The target is a CC/Se motif family (seleno)protein from Bacillaceae.

Target sequence: MLVNVNSETRQWIRKNGGAVTLSPFQPFGRSSRSLIDVELSFEKPVEAEGYHLIEVKDIQVYVHPSLEVKKAAAIKINGYGPFRHLSVSGFKRFKKKSVI

Starting nanobody, numbered sequentially along its chain: QVQLVETGGGLVQPGGSLRLSCTASGFISSFNSATWYRQAPGKQRELVAVIYGTSGDTNYTDSVRGRFTISRDNTKNMVYLQMNSLKPEDTAVYYCNVGSSKSWGQGTQVTVSS

In silico complex, binder last:
């Protein structure tokens, strides 16, 4: 799995503990409109052994195994000024219309 | 810590409309998905709507689909819930949330009275 994190973004992650965790976010769960989004946290996962660990230079990226990458994932800074935040791209989103 | 402030609630007649607002402030490491929940007296808090952070797609619980619209303004860290065709069963305290935050605001009361 390839995860692209540019220098500026790695600096931000270092400032916040040197690790990021990418987890699935599905508030509606098994509803007919299931969409899997990606949530980012600066905390290491409690059950880290169940996560894929990817070292990107001097930072660690933990990726939940349910997240599937299209070609490559990216973490980057979006927004401006006090509204700057990290965003994630490159993961497949699953829509379940029925139990399959 | 994320701090959440909900506003825009009030007393309306059935069929009426309200627009709820949510301001998220504090330490936000990423602008993730935003959600609205509601809690009626004596009931558990239930999920109402989500707007997903990576796609901007939305989803709703069945009882509000077609009547409620979630939206956001990322330039102000604002999340909205437009509530149309309100019914007495929509009476509840409404709460927003960002990502999987365990912090909750005080909520905003919506009362639909016939």
């Amino acid at each position: 799995m390839l995860v692209n994190v540019n220098s500026e973004t790695r600096q931000w992650i270092r400032k916040n503990g040197g690790a990021v965790t990418l987890s699935p976010f599905q508030p509606f769960g098994r509803s007919s409109r299931s969409l899997i989004d990606v949530e980012l946290s600066f905390e290491k996962p409690v059950e880290a052994e169940g996560y894929h660990l990817i070292e990107v230079k001097d930072i660690q990226v933990y990726v939940h195994p349910s997240l599937e990458v299209k070609k490559a994932a990216a973490i980057k800074i979006n927004g401006y000024g006090p509204f700057r935040h990290l965003s994630v791209s490159g993961f497949k989103r699953f829509k379940k219309k029925s139990v399959i | 810590q994320v701090q959440l402030v909900e506003t825009g609630g009030g007393l309306v007649q059935p069929g009426g409309s309200l627009r709820l607002s949510c301001t998220a402030s504090g330490f936000i490491s990423s602008f993730n998905s935003a959600t609205w929940y509601r809690q009626a007296p004596g009931k558990q808090r239930e999920l109402v709507a989500v707007i997903y952070g990576t796609s901007g797609d939305t989803n709703y619980t069945d009882s509000v689909r077609g009547r409620f619209t979630i939206s956001r303004d990322n330039t102000k860290n604002m999340v909205y819930l437009q509530m149309n065709s309100l019914k007495p069963e929509d009476t509840a305290v409404y709460y927003c949330n960002v990502g999987s935050s365990k912090s909750w605001g005080q909520g905003t009361q919506v009362t639909v009275s016939s």

Every structure and outcome here is a computed prediction, with no measurements behind it.

## Design 1: F31M

The binder's F31, in CDR1, rests against target H85. F31M is likely an improvement in predicted binding, and it is carried forward. Methionine keeps the H85 contact, while neighboring binder N32 gains a hydrogen bond to the backbone of target L40. A flexible side chain may let the loop settle more comfortably than a rigid ring does.

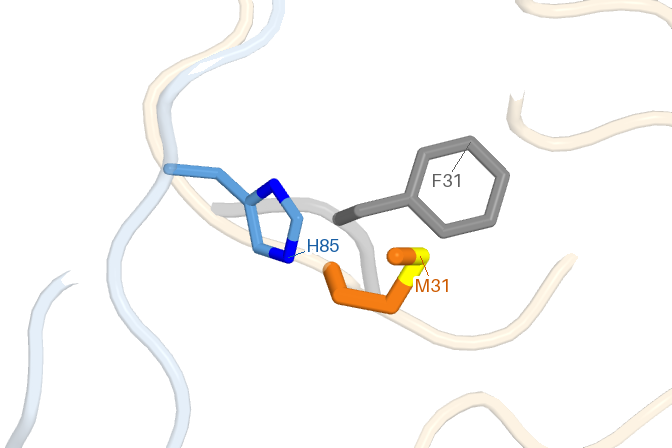
F31M beside target H85, with the old side chain in gray, the new one in orange and the target in blue. Only one of the repeated predictions is pictured each time, with dashes for its possible hydrogen bonds; the text goes by what most predictions agree on, which may be fewer bonds.

## Design 2: G99A

G99, in the binder's CDR3, only grazes target F25 and E39. G99A seems to diminish predicted affinity and is dropped. Alanine brushes just E39, and binder Y52 picks up a contact with F25. These small shifts don't explain the loss, though the loop may need glycine's flexibility.

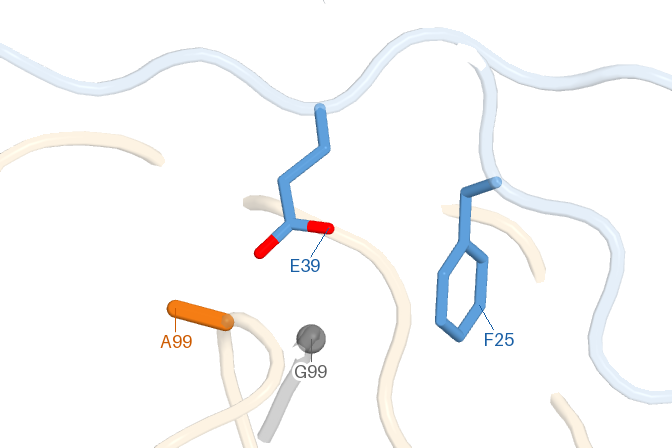
G99A with target F25 and E39.

## Design 3: S29Q and T54Q

In CDR1, binder S29 touches target F42 and pairs backbone to backbone with L86. In CDR2, binder T54 hydrogen-bonds to target D37 and R93. The S29Q/T54Q variant is predicted to be affinity-enhancing and becomes the best design so far.

Q29 keeps serine's contacts and adds a hydrogen bond to target N16. Q54 holds D37 through its backbone, while its side chain reaches target V88, S89 and the backbone of F91. Binder D57 also forms a salt bridge with R93. Glutamine's longer reach plausibly helps, but neither substitution can be credited alone.

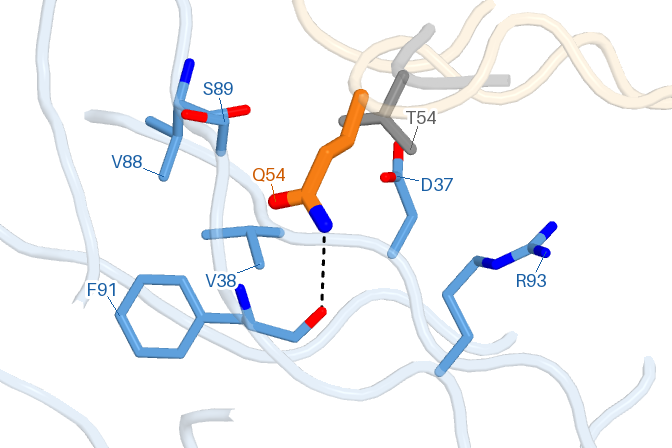
T54Q among target D37, V88, S89, F91 and R93.

## Design 4: S30V

Binder S30, in CDR1, lies against target L40 and hydrogen-bonds to its backbone. S30V is likely a gain in modelled binding, so it stays. Valine gives up that bond but touches both L40 and F42. Covering this hydrophobic patch apparently outweighs the cost, even with binder Q54 losing its bond to target F91.

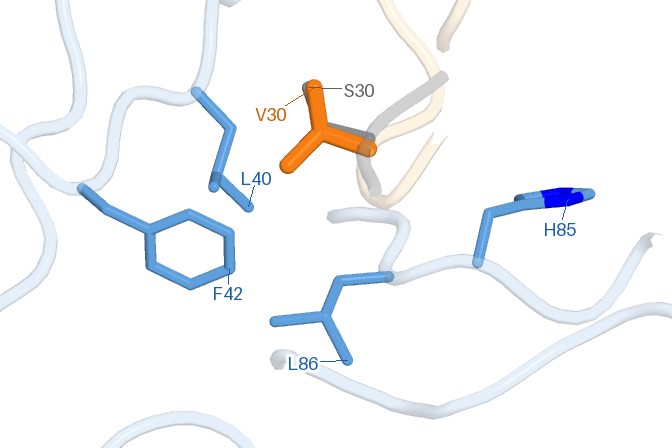
S30V with target L40, F42, H85 and L86.

## Design 5: N32L

N32, in the binder's CDR1, leans on target E39 and hydrogen-bonds to the L40 backbone. N32L seems to weaken predicted binding and is set aside. Leucine still touches E39, and binder Y52 and S55 gain contacts with target F25 and D37, respectively. But leucine's side chain cannot hydrogen-bond, which suggests that asparagine's amide matters here.

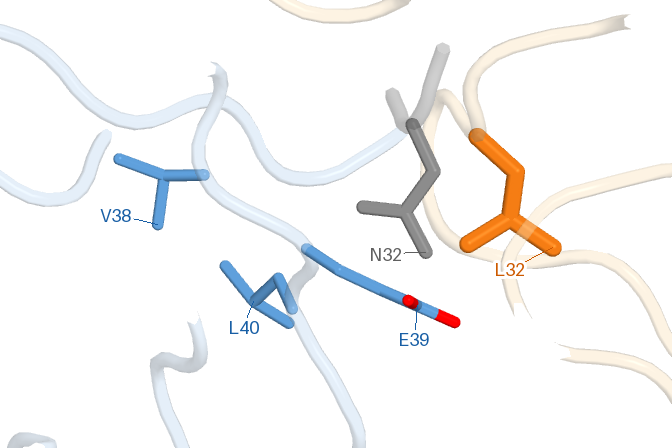
N32L beside target V38, E39 and L40.

## Design 6: S55Y and N59D

Both positions are in the binder's CDR2, where S55 touches target R93, and N59 touches target F28 and hydrogen-bonds to the R33 backbone. The S55Y/N59D variant is computed to be affinity-enhancing and is now the best design so far.

Y55 lies against R93 and bonds to the backbone of target G90, while D59 keeps only F28. Binder Q54 gains hydrogen bonds to target D37 and G90 and a contact with S89. This richer network may explain the gain, though the two substitutions are not separated here.

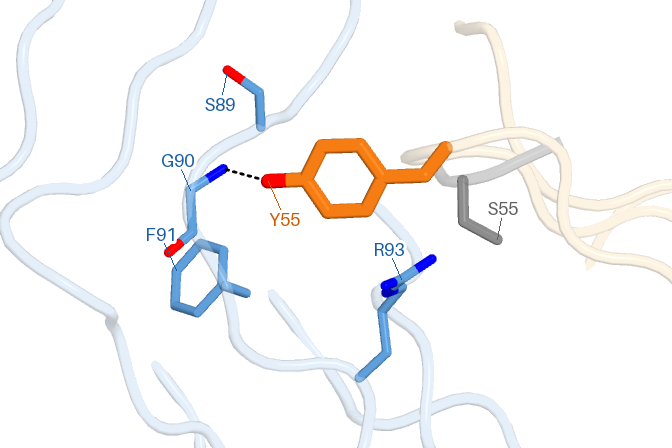
S55Y with target S89, G90, F91 and R93.

## Design 7: M31K and G53Y

Binder M31, in CDR1, contacts target H85 and the L86 backbone. G53, in CDR2, uses its own backbone to hydrogen-bond to target D37. M31K with G53Y is likely a large setback for predicted binding, and neither is kept.

K31 preserves methionine's contacts, but Y53 finds no stable partner. Binder Q29, N32 and S33 lose hydrogen bonds, and binder D57 ends up near the similarly charged D37. There may be no room for a ring at 53, although lysine could share the blame.

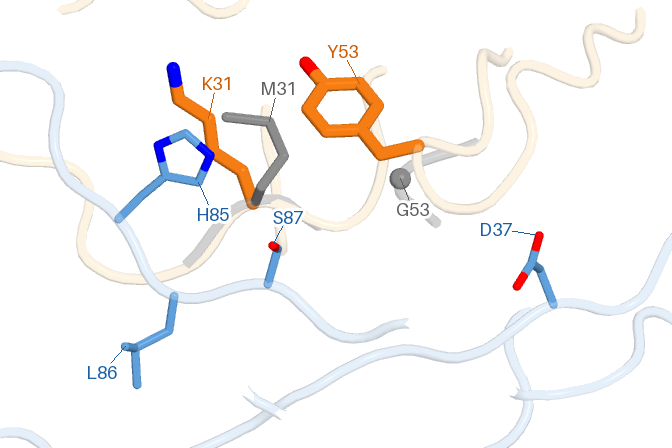
M31K and G53Y with target D37, H85, L86 and S87.

## Design 8: Y55K and D59L

In the binder's CDR2, Y55 contacts target G90 and R93, and D59 touches target F28. Together, Y55K and D59L seem to cut predicted affinity sharply, and they are dropped. The binder can no longer be placed reliably, so there are no new contacts to read. Repulsion between lysine and R93 is one possible cause.

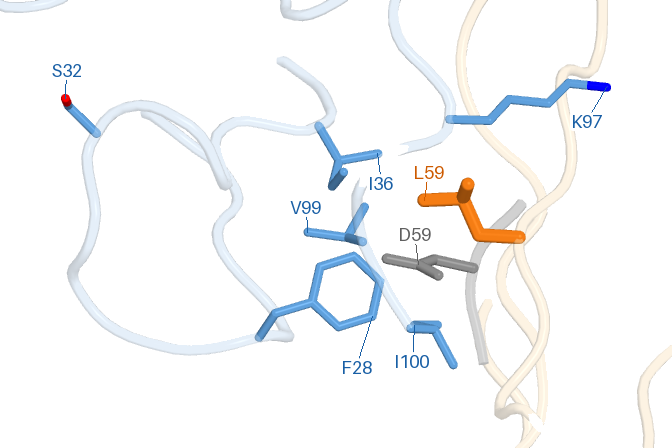
D59L with target F28, S32 and I36.

## Design 9: N32D and S33N

In CDR1, binder N32 bonds to the target's L40 backbone, while binder S33 touches target F25 and hydrogen-bonds to D37. The N32D/S33N variant is predicted to be strongly affinity-lowering and is discarded.

D32 leaves E39 and L40 for target S87, and N33 bonds to the target's V38 backbone instead of D37. Binder Q29 and M31 lose hydrogen bonds too. A negative charge near E39, extra bulk at 33, or both may be displacing the loop.

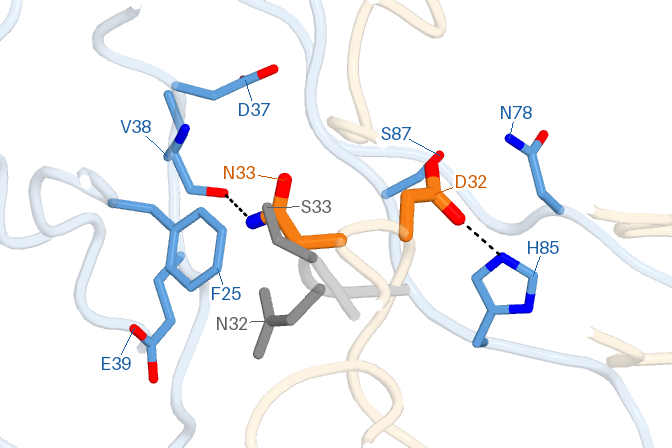
N32D and S33N among target F25, D37, V38, E39 and S87.

## Design 10: Q29Y and S33H

By now, the binder's Q29 hydrogen-bonds to target W12 and N16, while S33, further along CDR1, bonds to target D37. Q29Y with S33H is likely a major step back in modelled binding and goes no further.

Y29 keeps target F42 and L86, and H33 keeps target F25, but the bonds to W12, N16 and D37 vanish. Binder F27, V30 and N32 also lose packing contacts. One or both rings probably disturb the fit of CDR1.

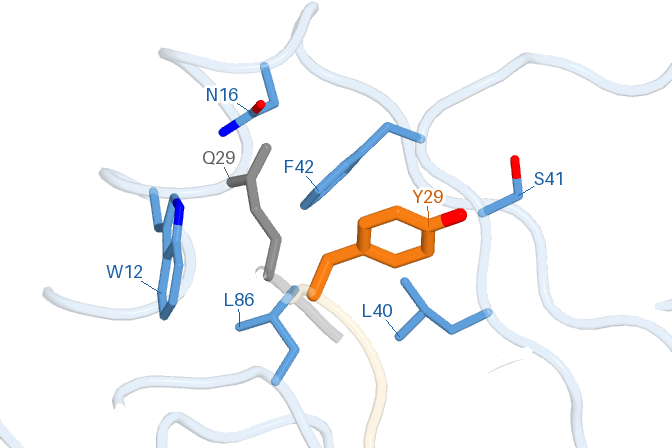
Q29Y with target W12, N16, F42 and L86.

## Design 11: N32T and D59S

Binder N32, in CDR1, contacts target E39 and L40, and D59, in CDR2, sits against target F28. N32T with D59S seems to diminish expected affinity greatly, so the pair is left behind.

T32 hydrogen-bonds to E39 instead of the L40 backbone, and S59 touches target P27 as well as F28. Binder S33 loses its bond to target D37, and binder F27 leaves target W12. Threonine may be too short to reach L40, but its effect isn't isolated.

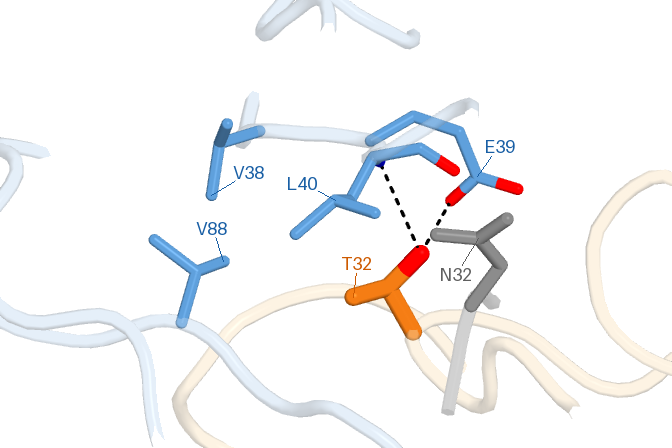
N32T beside target V38, E39, L40 and V88.

## Design 12: D59M and G99L

The binder's D59, in CDR2, touches target F28, while G99, in CDR3, skims target F25 and E39. The D59M/G99L variant is computed to be strongly affinity-lowering and is not kept.

M59 adds a contact with target L35, L99 hardly reaches E39, and binder Q29 loses its bond to target W12. The contacts don't account for so large a drop, though G99A also suggests that a side chain at 99 is unwelcome.

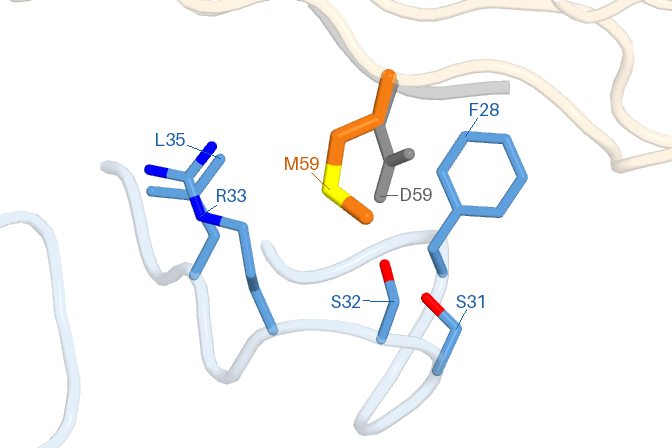
D59M with target F28, R33 and L35.

## Design 13: S33D

Binder S33, in CDR1, nestles against target F25 and hydrogen-bonds to D37. S33D is likely a severe setback for predicted binding, and serine stays. No dependable bound arrangement emerges. Aspartate would put a negative charge beside D37, and since asparagine and histidine also appear in much poorer designs, the site probably favors a small hydroxyl side chain.

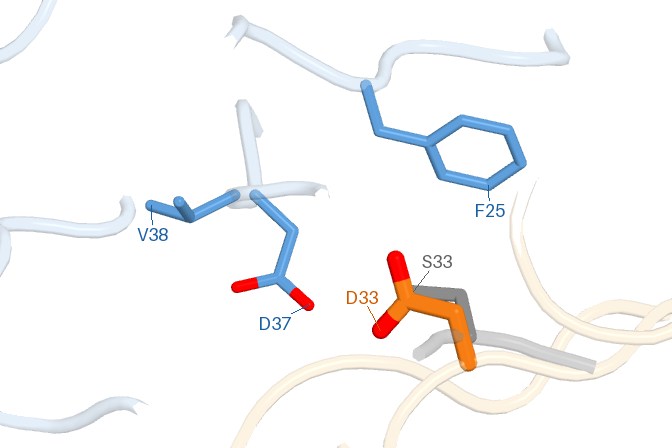
S33D laid onto the earlier design's pose, with target F25, D37 and V38.

## Design 14: I28R

I28, in the binder's CDR1, makes only glancing contact with target R84 and H85. I28R seems to reduce modelled affinity and is dropped. Arginine finds no lasting partner, and the flanking binder residues F27 and Q29 lose interactions with target W12. Isoleucine may help indirectly, by positioning its neighbors.

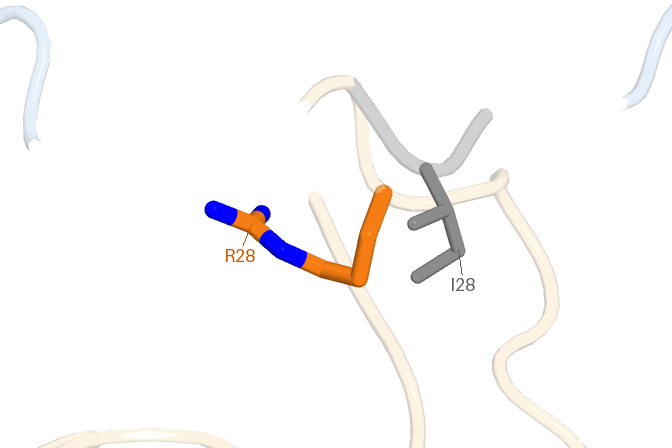
I28R, with no target residue close enough to be drawn.

## Design 15: N32Y and Y52K

Binder N32 ties CDR1 to target E39 and L40, while Y52, in CDR2, spreads across target F25, P27, L35 and D37. The N32Y/Y52K variant is predicted to be sharply affinity-lowering and is discarded. Its placement is too uncertain to give contacts. Plausibly, tyrosine crowds position 32 and lysine is a poor substitute for a ring on a mostly hydrophobic surface.

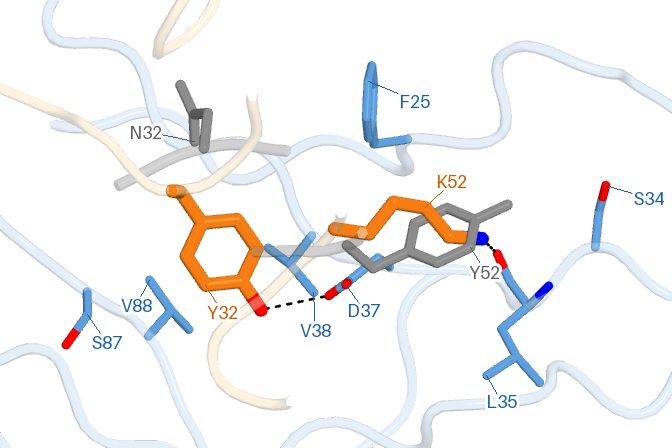
N32Y and Y52K with target F25, L35, D37, V38 and V88.

## Design 16: Q54R

In the best design so far, Q54 in CDR2 hydrogen-bonds to target D37 and the G90 and F91 backbones, and fits against V38, V88, S89 and F91. Q54R is likely a large loss in computed binding, so glutamine remains.

Arginine makes a salt bridge with D37 but loses V38, S89 and G90, and binder Y55 also lets go of G90. The attractive charge pair apparently cannot make up for a poorer fit.

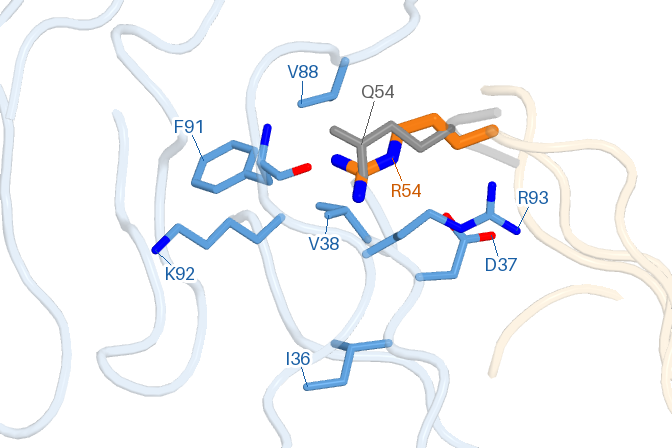
Q54R among target D37, V38, V88, F91 and R93.

## Design 17: Y55R

Binder Y55, in CDR2, rests on target R93 and hydrogen-bonds to the G90 backbone. Y55R seems to lower predicted affinity and is not carried forward. Arginine still touches R93, but loses the G90 bond and brings positive charge close to target K70 and R93. Repulsion is a reasonable explanation, and it would also fit the design containing Y55K.

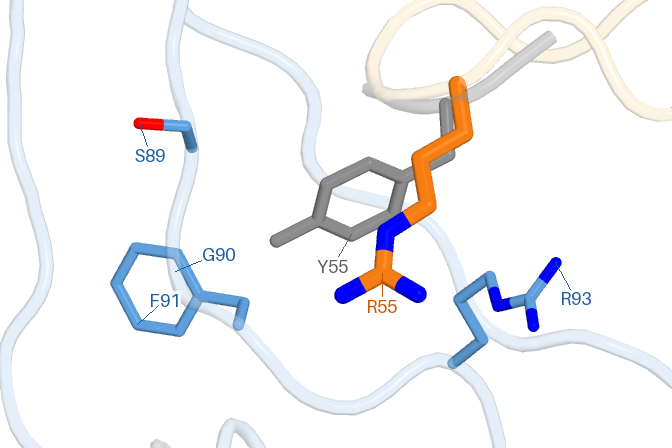
Y55R with target S89, G90, F91 and R93.

## Design 18: Y52N and S100Y

The binder's Y52, in CDR2, covers target F25, P27, L35 and D37. S100, in CDR3, hydrogen-bonds to target E39 through its backbone and side chain. The Y52N/S100Y variant is expected to be strongly affinity-lowering and is dropped.

N52 touches only D37, and Y100 trades the E39 bonds for faint contact with target L40 and F42. Either the lost hydrophobic cover or the lost hydrogen bonding could be responsible.

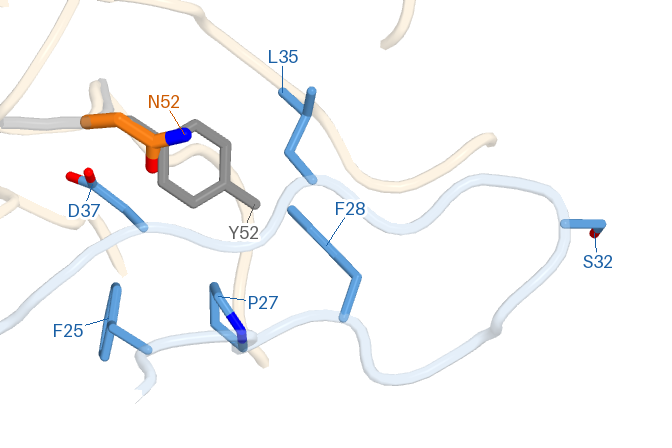
Y52N with target F25, P27, L35 and D37.

## What this target wants

The overall best is design 6, which carries S29Q, S30V, F31M, T54Q, S55Y and N59D. It is predicted to bind far better than the starting nanobody, with a confidently modelled interface.

Final sequence: QVQLVETGGGLVQPGGSLRLSCTASGFIQVMNSATWYRQAPGKQRELVAVIYGQYGDTDYTDSVRGRFTISRDNTKNMVYLQMNSLKPEDTAVYYCNVGSSKSWGQGTQVTVSS

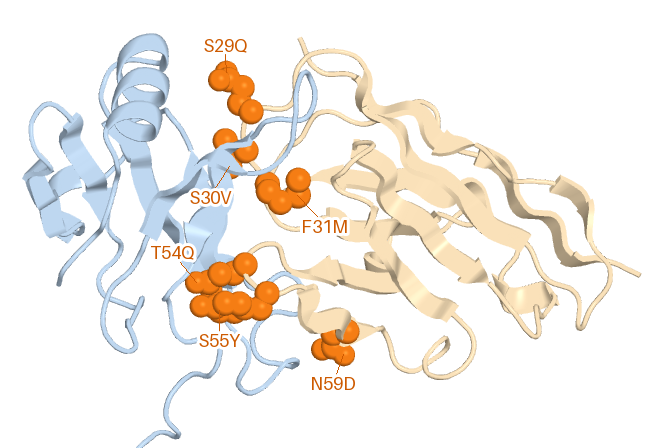
The whole final complex, with the target in pale blue, the binder in pale orange and the side chains that differ from the start as orange spheres.

The predictions favor a binder whose CDR1 and CDR2 hydrogen-bond along target D37 to L40 and cover the hydrophobic surfaces nearby. In CDR1, that means valine at 30 for target L40 and F42, flexible methionine at 31 for H85, asparagine at 32 for the L40 backbone, and a small serine at 33 for D37. Isoleucine at 28 seems to support the loop. Glutamine at 29 reaches target W12 and N16, though it is never tested alone.

In CDR2, they favor neutral glutamine at 54, bridging target D37 and the stretch from V88 to F91, and tyrosine at 55 against target R93. Paired substitutions give less direct support for tyrosine at 52, glycine at 53 and aspartate at 59. In CDR3, they favor glycine at 99 and, more tentatively, serine at 100 for target E39.

They disfavor placing like charges near target D37 or R93, enlarging the binder's small residues at 33 and 99, and giving up the hydrogen bond from binder N32 to the target backbone. Even a new salt bridge is predicted to be a poor trade at 54, where it replaces a close-fitting neutral side chain.